# Editing an antibody against the toxin RelE2

The surface this antibody Fv covers on the bacterial toxin RelE2 is a helical stretch of charged, polar and hydrophobic side chains, together with nearby strand and loop residues.

Target sequence: MLPIVWLASASRNLADIVGFIAQDNPAAARKLKTQIEASVLPTAEHPYVFRPGRVAGTRELVAHPNYIVVYRVTARAIEVLRVLHARQQYP

Starting design: VH: QITLKESGPTLVKPTQTLTLTCTFSGFSLDDVDIKLSWIRQPPGKALEWLASINNADNKNYNPSLKSRLTVTKDTSKNQVVLTMTNMDPVDTATYYCARFVIPFKSYWGQGTLVTVSS VL: DIQMTQSPSSLSTSVGDRVTITCRASQDIFTFLAWYQQKPGKAPKLLIYDASTLESGVASRFSGSGSGTDFTFTISSLQPEDVATYFCQQVFRYPFTFGQGTKLEIK

Structures and outcomes here are computed rather than measured, with each edit judged by how a prediction rates the interface. H: and L: mark the antibody's heavy and light chains, each numbered sequentially; target residues have no prefix.

## L:phenylalanine 30 to arginine

L:Phe30, in CDR-L1, makes no consistent contact with the target. What does arginine do here?

Result: The mutant ranks better, and the edit is kept. L:Arg30 forms a salt bridge with Asp16, and L:Phe32 replaces H:Pro103 against that residue. Pairing opposite charges probably helps.

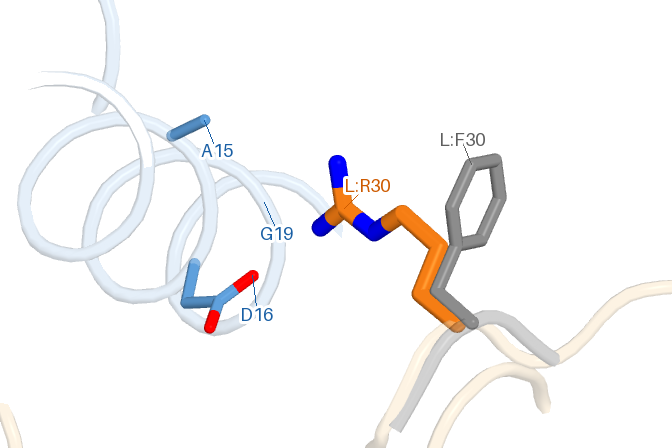
L:phenylalanine 30 to arginine, with the old side chain gray, the new one orange, and target residues Ala15, Asp16 and Gly19 blue. The close-ups each come from a single predicted structure, whose polar contacts are dashed; the text counts only contacts that most of the models share.

## H:valine 32 to serine, L:phenylalanine 96 to tryptophan

H:Val32 in CDR-H1 grazes Asn66, while L:Phe96 in CDR-L3 rests against Gln23. How do serine and tryptophan compare?

Result: They rank better, and both carry forward. H:Ser32 hydrogen-bonds to Asn66 and His85, and L:Trp96 to Gln23. Either edit may be responsible, apparently outweighing losses that include the L:Arg30 salt bridge.

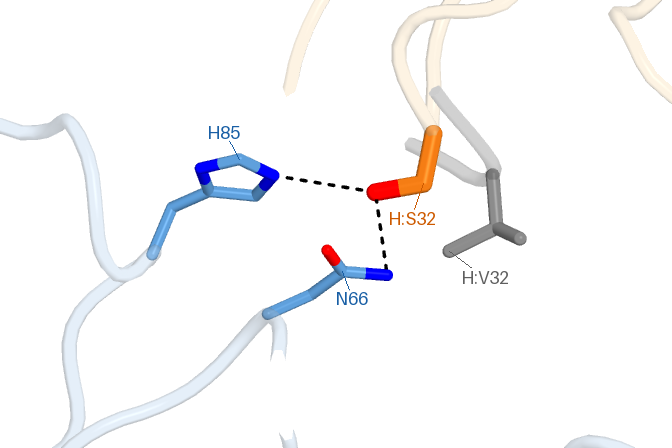
H:valine 32 to serine, beside Asn66 and His85.

## H:aspartate 33 to phenylalanine, H:phenylalanine 104 to valine

H:Asp33 in CDR-H1 touches Ile21 and hydrogen-bonds to Tyr67; H:Phe104 in CDR-H3 lies against Phe20 and Gln23. What if they become phenylalanine and valine?

Result: This pair ranks worse and is dropped. H:Phe33 only skims Phe20 and Tyr67, and H:Val104 makes no lasting contact. The missing hydrogen bond, the reduced packing, or both could explain it.

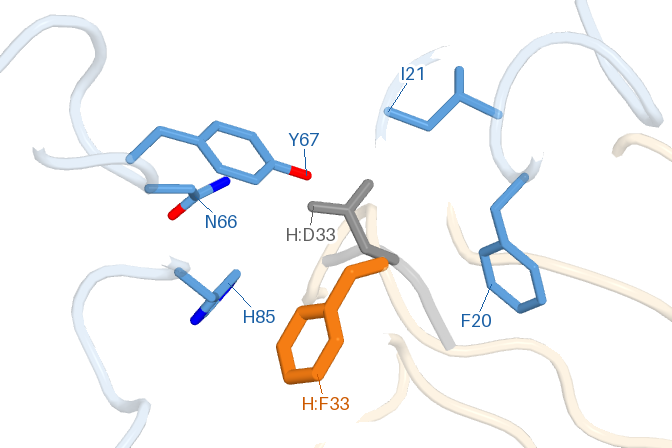
H:aspartate 33 to phenylalanine, near Phe20, Ile21 and Tyr67.

## H:serine 32 to lysine, L:arginine 93 to threonine

H:Ser32 bonds to Asn66 and His85, and L:Arg93 in CDR-L3 brushes Gln23. What follows from lysine and threonine?

Result: The ranking hardly moves, and neither is kept. H:Lys32 only grazes Asn66, as L:Thr93 does Gln23. The serine's hydrogen bonds seem dispensable, unless the edits offset each other.

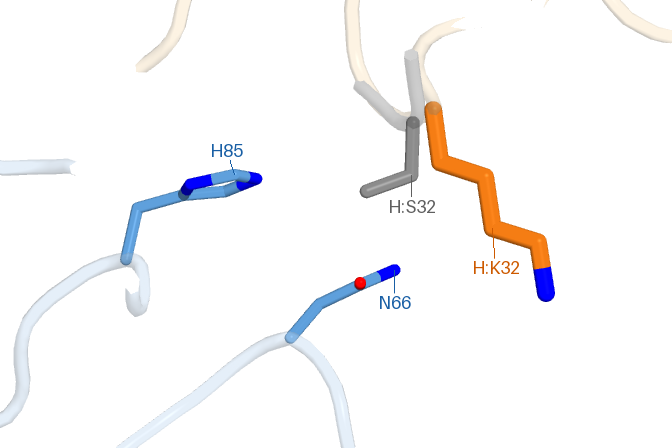
H:serine 32 to lysine, beside Asn66 and His85.

## H:asparagine 60 to arginine, H:isoleucine 102 to phenylalanine

H:Asn60 in CDR-H2 hydrogen-bonds to Asp24, and H:Ile102 in CDR-H3 nestles against Ile17, Phe20 and Tyr67. How do arginine and phenylalanine fare?

Result: They rank worse than the best design so far. H:Arg60 bonds to the Gln23 backbone instead of Asp24, while H:Phe102 trades Tyr67 for Asp16. Losing the Asp24 bond is a plausible cost.

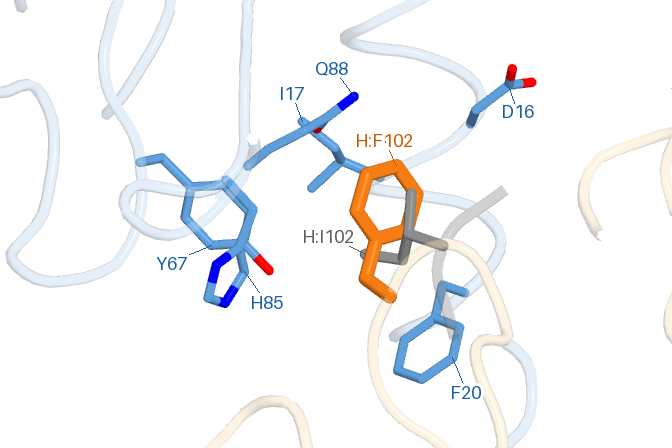
H:isoleucine 102 to phenylalanine, among Asp16, Ile17, Phe20 and Tyr67.

## H:asparagine 60 to glutamine, H:isoleucine 102 to methionine

Starting again with H:Asn60 on Asp24 and H:Ile102 on Ile17, Phe20 and Tyr67, what about glutamine and methionine?

Result: This mutant also ranks worse and is set aside. H:Gln60 likewise leaves Asp24 for the Gln23 backbone, and H:Met102 touches Ile17, Phe20 and His85. The shared shift suggests that asparagine's shorter reach suits Asp24, though neither mutant isolates it.

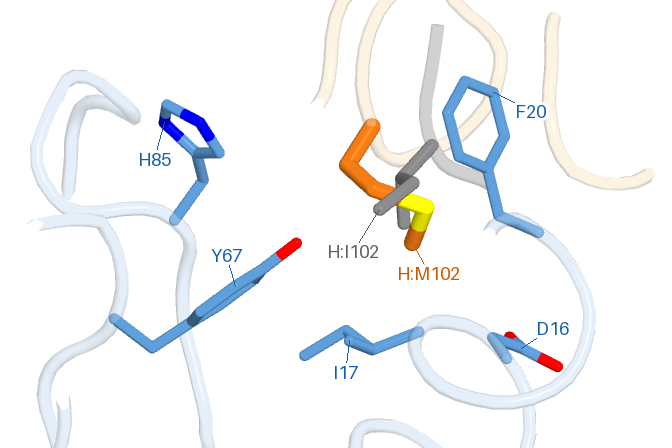
H:isoleucine 102 to methionine, among Ile17, Phe20, Tyr67 and His85.

## L:aspartate 50 to tyrosine

L:Asp50 in CDR-L2 holds Arg12 through a salt bridge and a backbone hydrogen bond, but sits near the similarly charged Asp16. How does uncharged tyrosine compare?

Result: It ranks worse, so aspartate stays. L:Tyr50 touches and hydrogen-bonds to Asp16 but lets go of Arg12, and H:Asp31 loses its salt bridge with Arg87. Those losses probably outweigh any relief from repulsion.

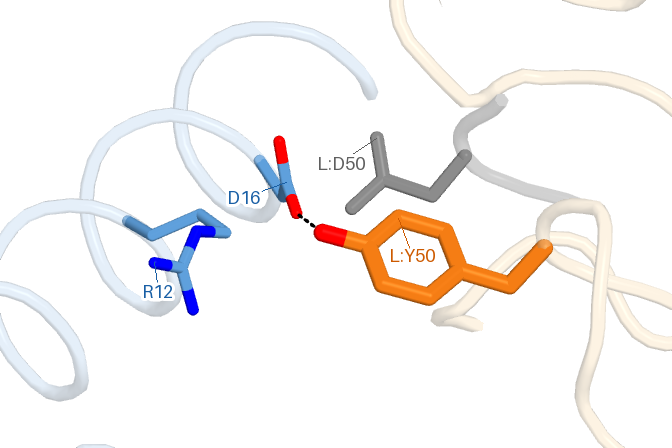
L:aspartate 50 to tyrosine, beside Arg12 and Asp16.

## H:serine 32 to valine, H:isoleucine 102 to leucine

H:Ser32 bonds to Asn66 and His85, while H:Ile102 meets Ile17, Phe20 and Tyr67. What do valine and leucine change?

Result: The design ranks worse, and both edits are discarded. H:Val32 touches Asn66 without hydrogen bonding, H:Leu102 keeps the same partners, and L:Asp50 loses its backbone bond with Arg12. Since losing the serine was tolerated earlier, leucine's different branching may contribute.

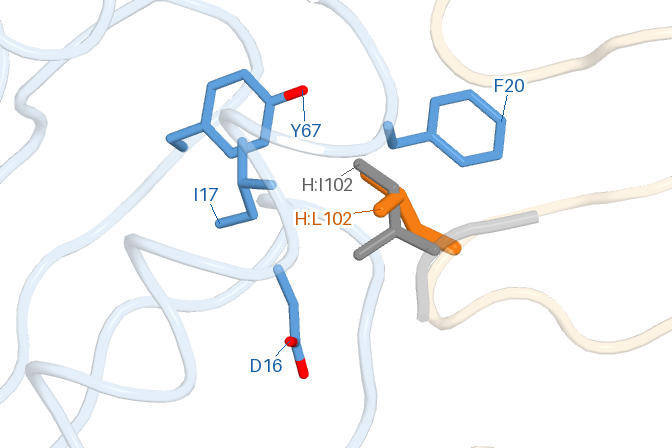
H:isoleucine 102 to leucine, among Ile17, Phe20 and Tyr67.

## H:phenylalanine 100 to tyrosine

H:Phe100 in CDR-H3 only just reaches Phe20. Does tyrosine's hydroxyl make a difference?

Result: The mutant ranks about the same and is not adopted. H:Tyr100 makes the same glancing contact, and its hydroxyl finds no target partner.

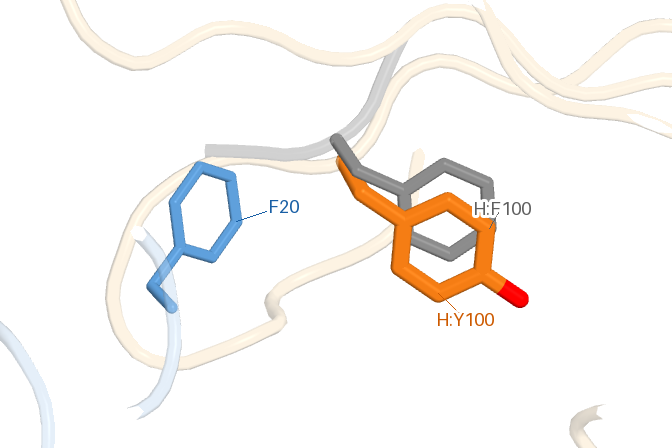
H:phenylalanine 100 to tyrosine, beside Phe20.

## H:aspartate 33 to asparagine

H:Asp33 lies against Ile21 and Tyr67, hydrogen-bonding to the latter. What happens with neutral asparagine?

Result: The two rank about level, and aspartate remains. H:Asn33 touches and bonds to His85 instead, suggesting that a small polar residue serves here with or without charge.

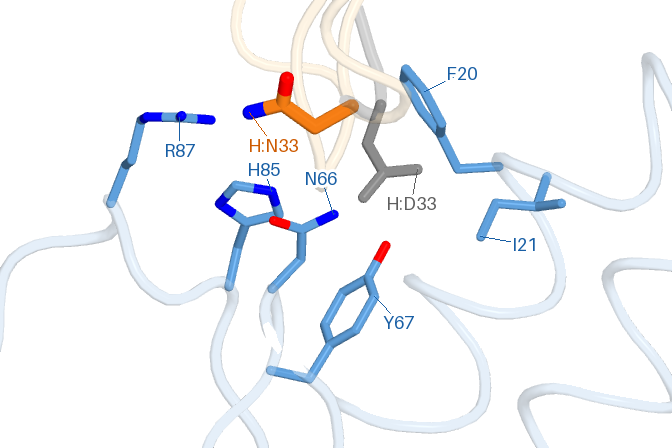
H:aspartate 33 to asparagine, near Ile21, Tyr67 and His85.

## H:asparagine 58 to threonine, L:serine 52 to glycine

H:Asn58 in CDR-H2 rests on Asp24, and L:Ser52 in CDR-L2 skims Arg12. Where do threonine and glycine leave the design?

Result: Its rank is essentially unchanged, and neither carries forward. H:Thr58 still meets Asp24, H:Asn54 gains a hydrogen bond to it, and L:Gly52 has no stable contact. Neither original side chain appears essential.

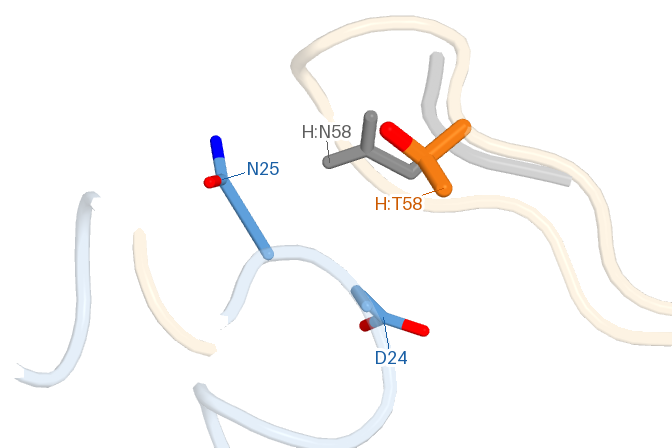
H:asparagine 58 to threonine, beside Asp24 and Asn25.

## H:isoleucine 102 to phenylalanine, H:phenylalanine 104 to leucine

H:Ile102 contacts Ile17, Phe20 and Tyr67, and H:Phe104 contacts Phe20 and Gln23. What if they become phenylalanine and leucine?

Result: The mutant ranks alongside the best design so far, which stands. H:Phe102 covers Asp16, Ile17 and Phe20, and H:Leu104 retains Phe20. L:Arg30 regains its salt bridge while L:Asp50 loses its own, so gains and losses may cancel.

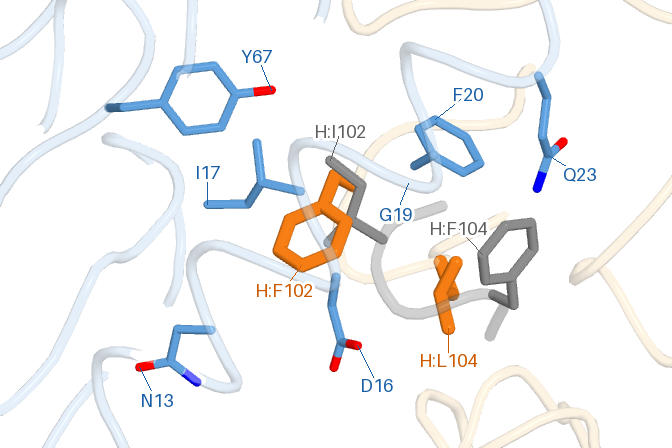
H:isoleucine 102 to phenylalanine and H:phenylalanine 104 to leucine, near Asp16, Ile17, Phe20 and Gln23.

## H:isoleucine 102 to methionine, H:phenylalanine 104 to leucine

With H:Ile102 and H:Phe104 again sharing Phe20, how does the combination of methionine and leucine fare?

Result: It ranks better and becomes the best design so far. H:Met102 lies across Asp16, Ile17 and Phe20; H:Leu104 and L:Phe32 touch Phe20; and H:Pro103 reaches Gln88. Only H:102 differs from the previous mutant, so flexible methionine probably fits this setting better than a rigid ring.

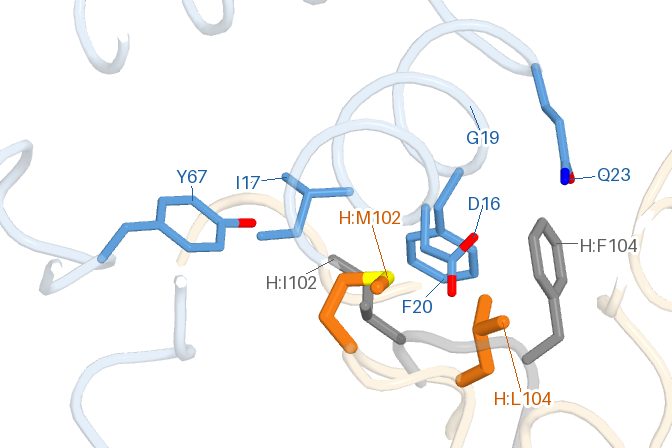
H:isoleucine 102 to methionine and H:phenylalanine 104 to leucine, near Asp16, Ile17, Phe20 and Gln23.

## H:phenylalanine 100 to tyrosine, L:valine 91 to isoleucine

H:Phe100 now presses against Phe20, and L:Val91 in CDR-L3 makes a backbone hydrogen bond to Gln23. What comes of tyrosine and isoleucine?

Result: Together they rank better, and both are kept. Their contacts are unchanged and do not explain the gain. Tyrosine alone was neutral earlier, but in a different CDR-H3, so the credit cannot be assigned.

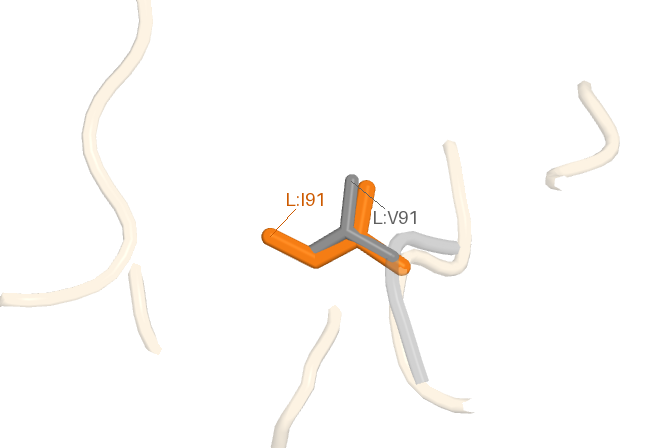
L:valine 91 to isoleucine, with no target residue near enough to draw.

## H:proline 103 to glutamine, L:threonine 31 to aspartate

H:Pro103 in CDR-H3 touches Gln88, and L:Thr31 in CDR-L1 touches Arg12. How do glutamine and aspartate compare?

Result: They rank worse, and neither is retained. H:Gln103 contacts Ile17, Leu84 and Gln88 and bonds to the backbones of Val83 and His85, but H:Tyr100 and H:Leu104 leave Phe20. L:Asp31 puts negative charge near Asp16. Lost packing or repulsion could be responsible.

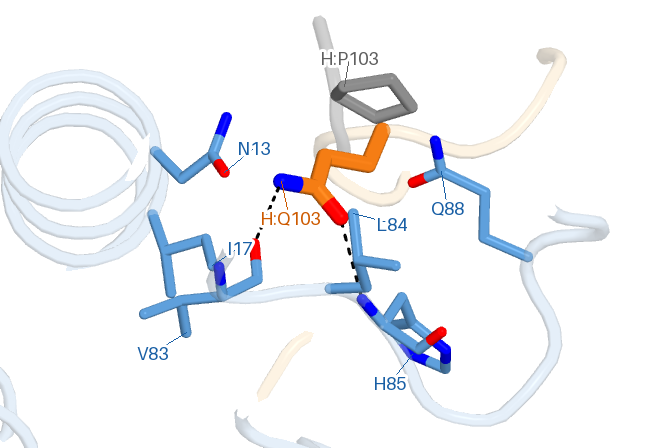
H:proline 103 to glutamine, near Ile17, Val83, Leu84, His85 and Gln88.

## Which design ranks best overall?

The design carrying H:Ser32, H:Tyr100, H:Met102, H:Leu104, L:Arg30, L:Ile91 and L:Trp96 ranks far better than the start, and its interface is predicted with confidence.

Final design: VH: QITLKESGPTLVKPTQTLTLTCTFSGFSLDDSDIKLSWIRQPPGKALEWLASINNADNKNYNPSLKSRLTVTKDTSKNQVVLTMTNMDPVDTATYYCARYVMPLKSYWGQGTLVTVSS VL: DIQMTQSPSSLSTSVGDRVTITCRASQDIRTFLAWYQQKPGKAPKLLIYDASTLESGVASRFSGSGSGTDFTFTISSLQPEDVATYFCQQIFRYPWTFGQGTKLEIK

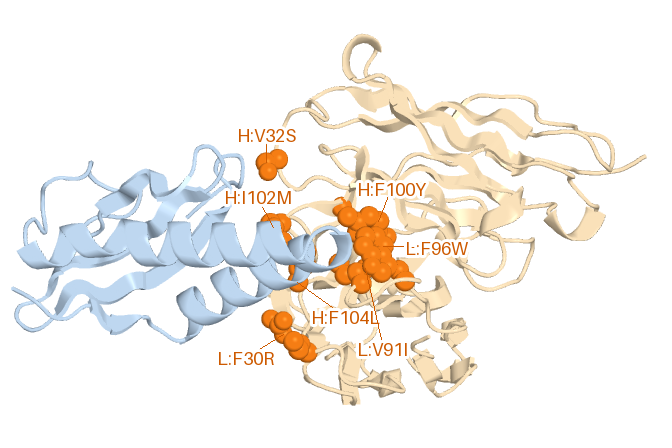
The final complex, with the target pale blue, the binder pale orange, and side chains that differ from the start as orange spheres.

## What does RelE2 want from a binder?

The predictions favor hydrophobic cover over Ile17 and Phe20: methionine at H:102 paired with leucine at H:104, and aromatic rings at H:100 and L:32. Around this patch they favor complementary charges, with L:Arg30 facing Asp16, L:Asp50 facing Arg12, and the unedited H:Lys35 and H:Asp31 facing Asp24 and Arg87. Small polar residues suit H:32, H:33 and H:60, while L:Trp96 and the CDR-L3 backbone hydrogen-bond to Gln23.

The predictions disfavor tyrosine at L:50. Less certainly, because these edits come in pairs, they argue against longer side chains at H:60, a bulky ring at H:33, more negative charge near Asp16, and changes that pull CDR-H3 away from Phe20.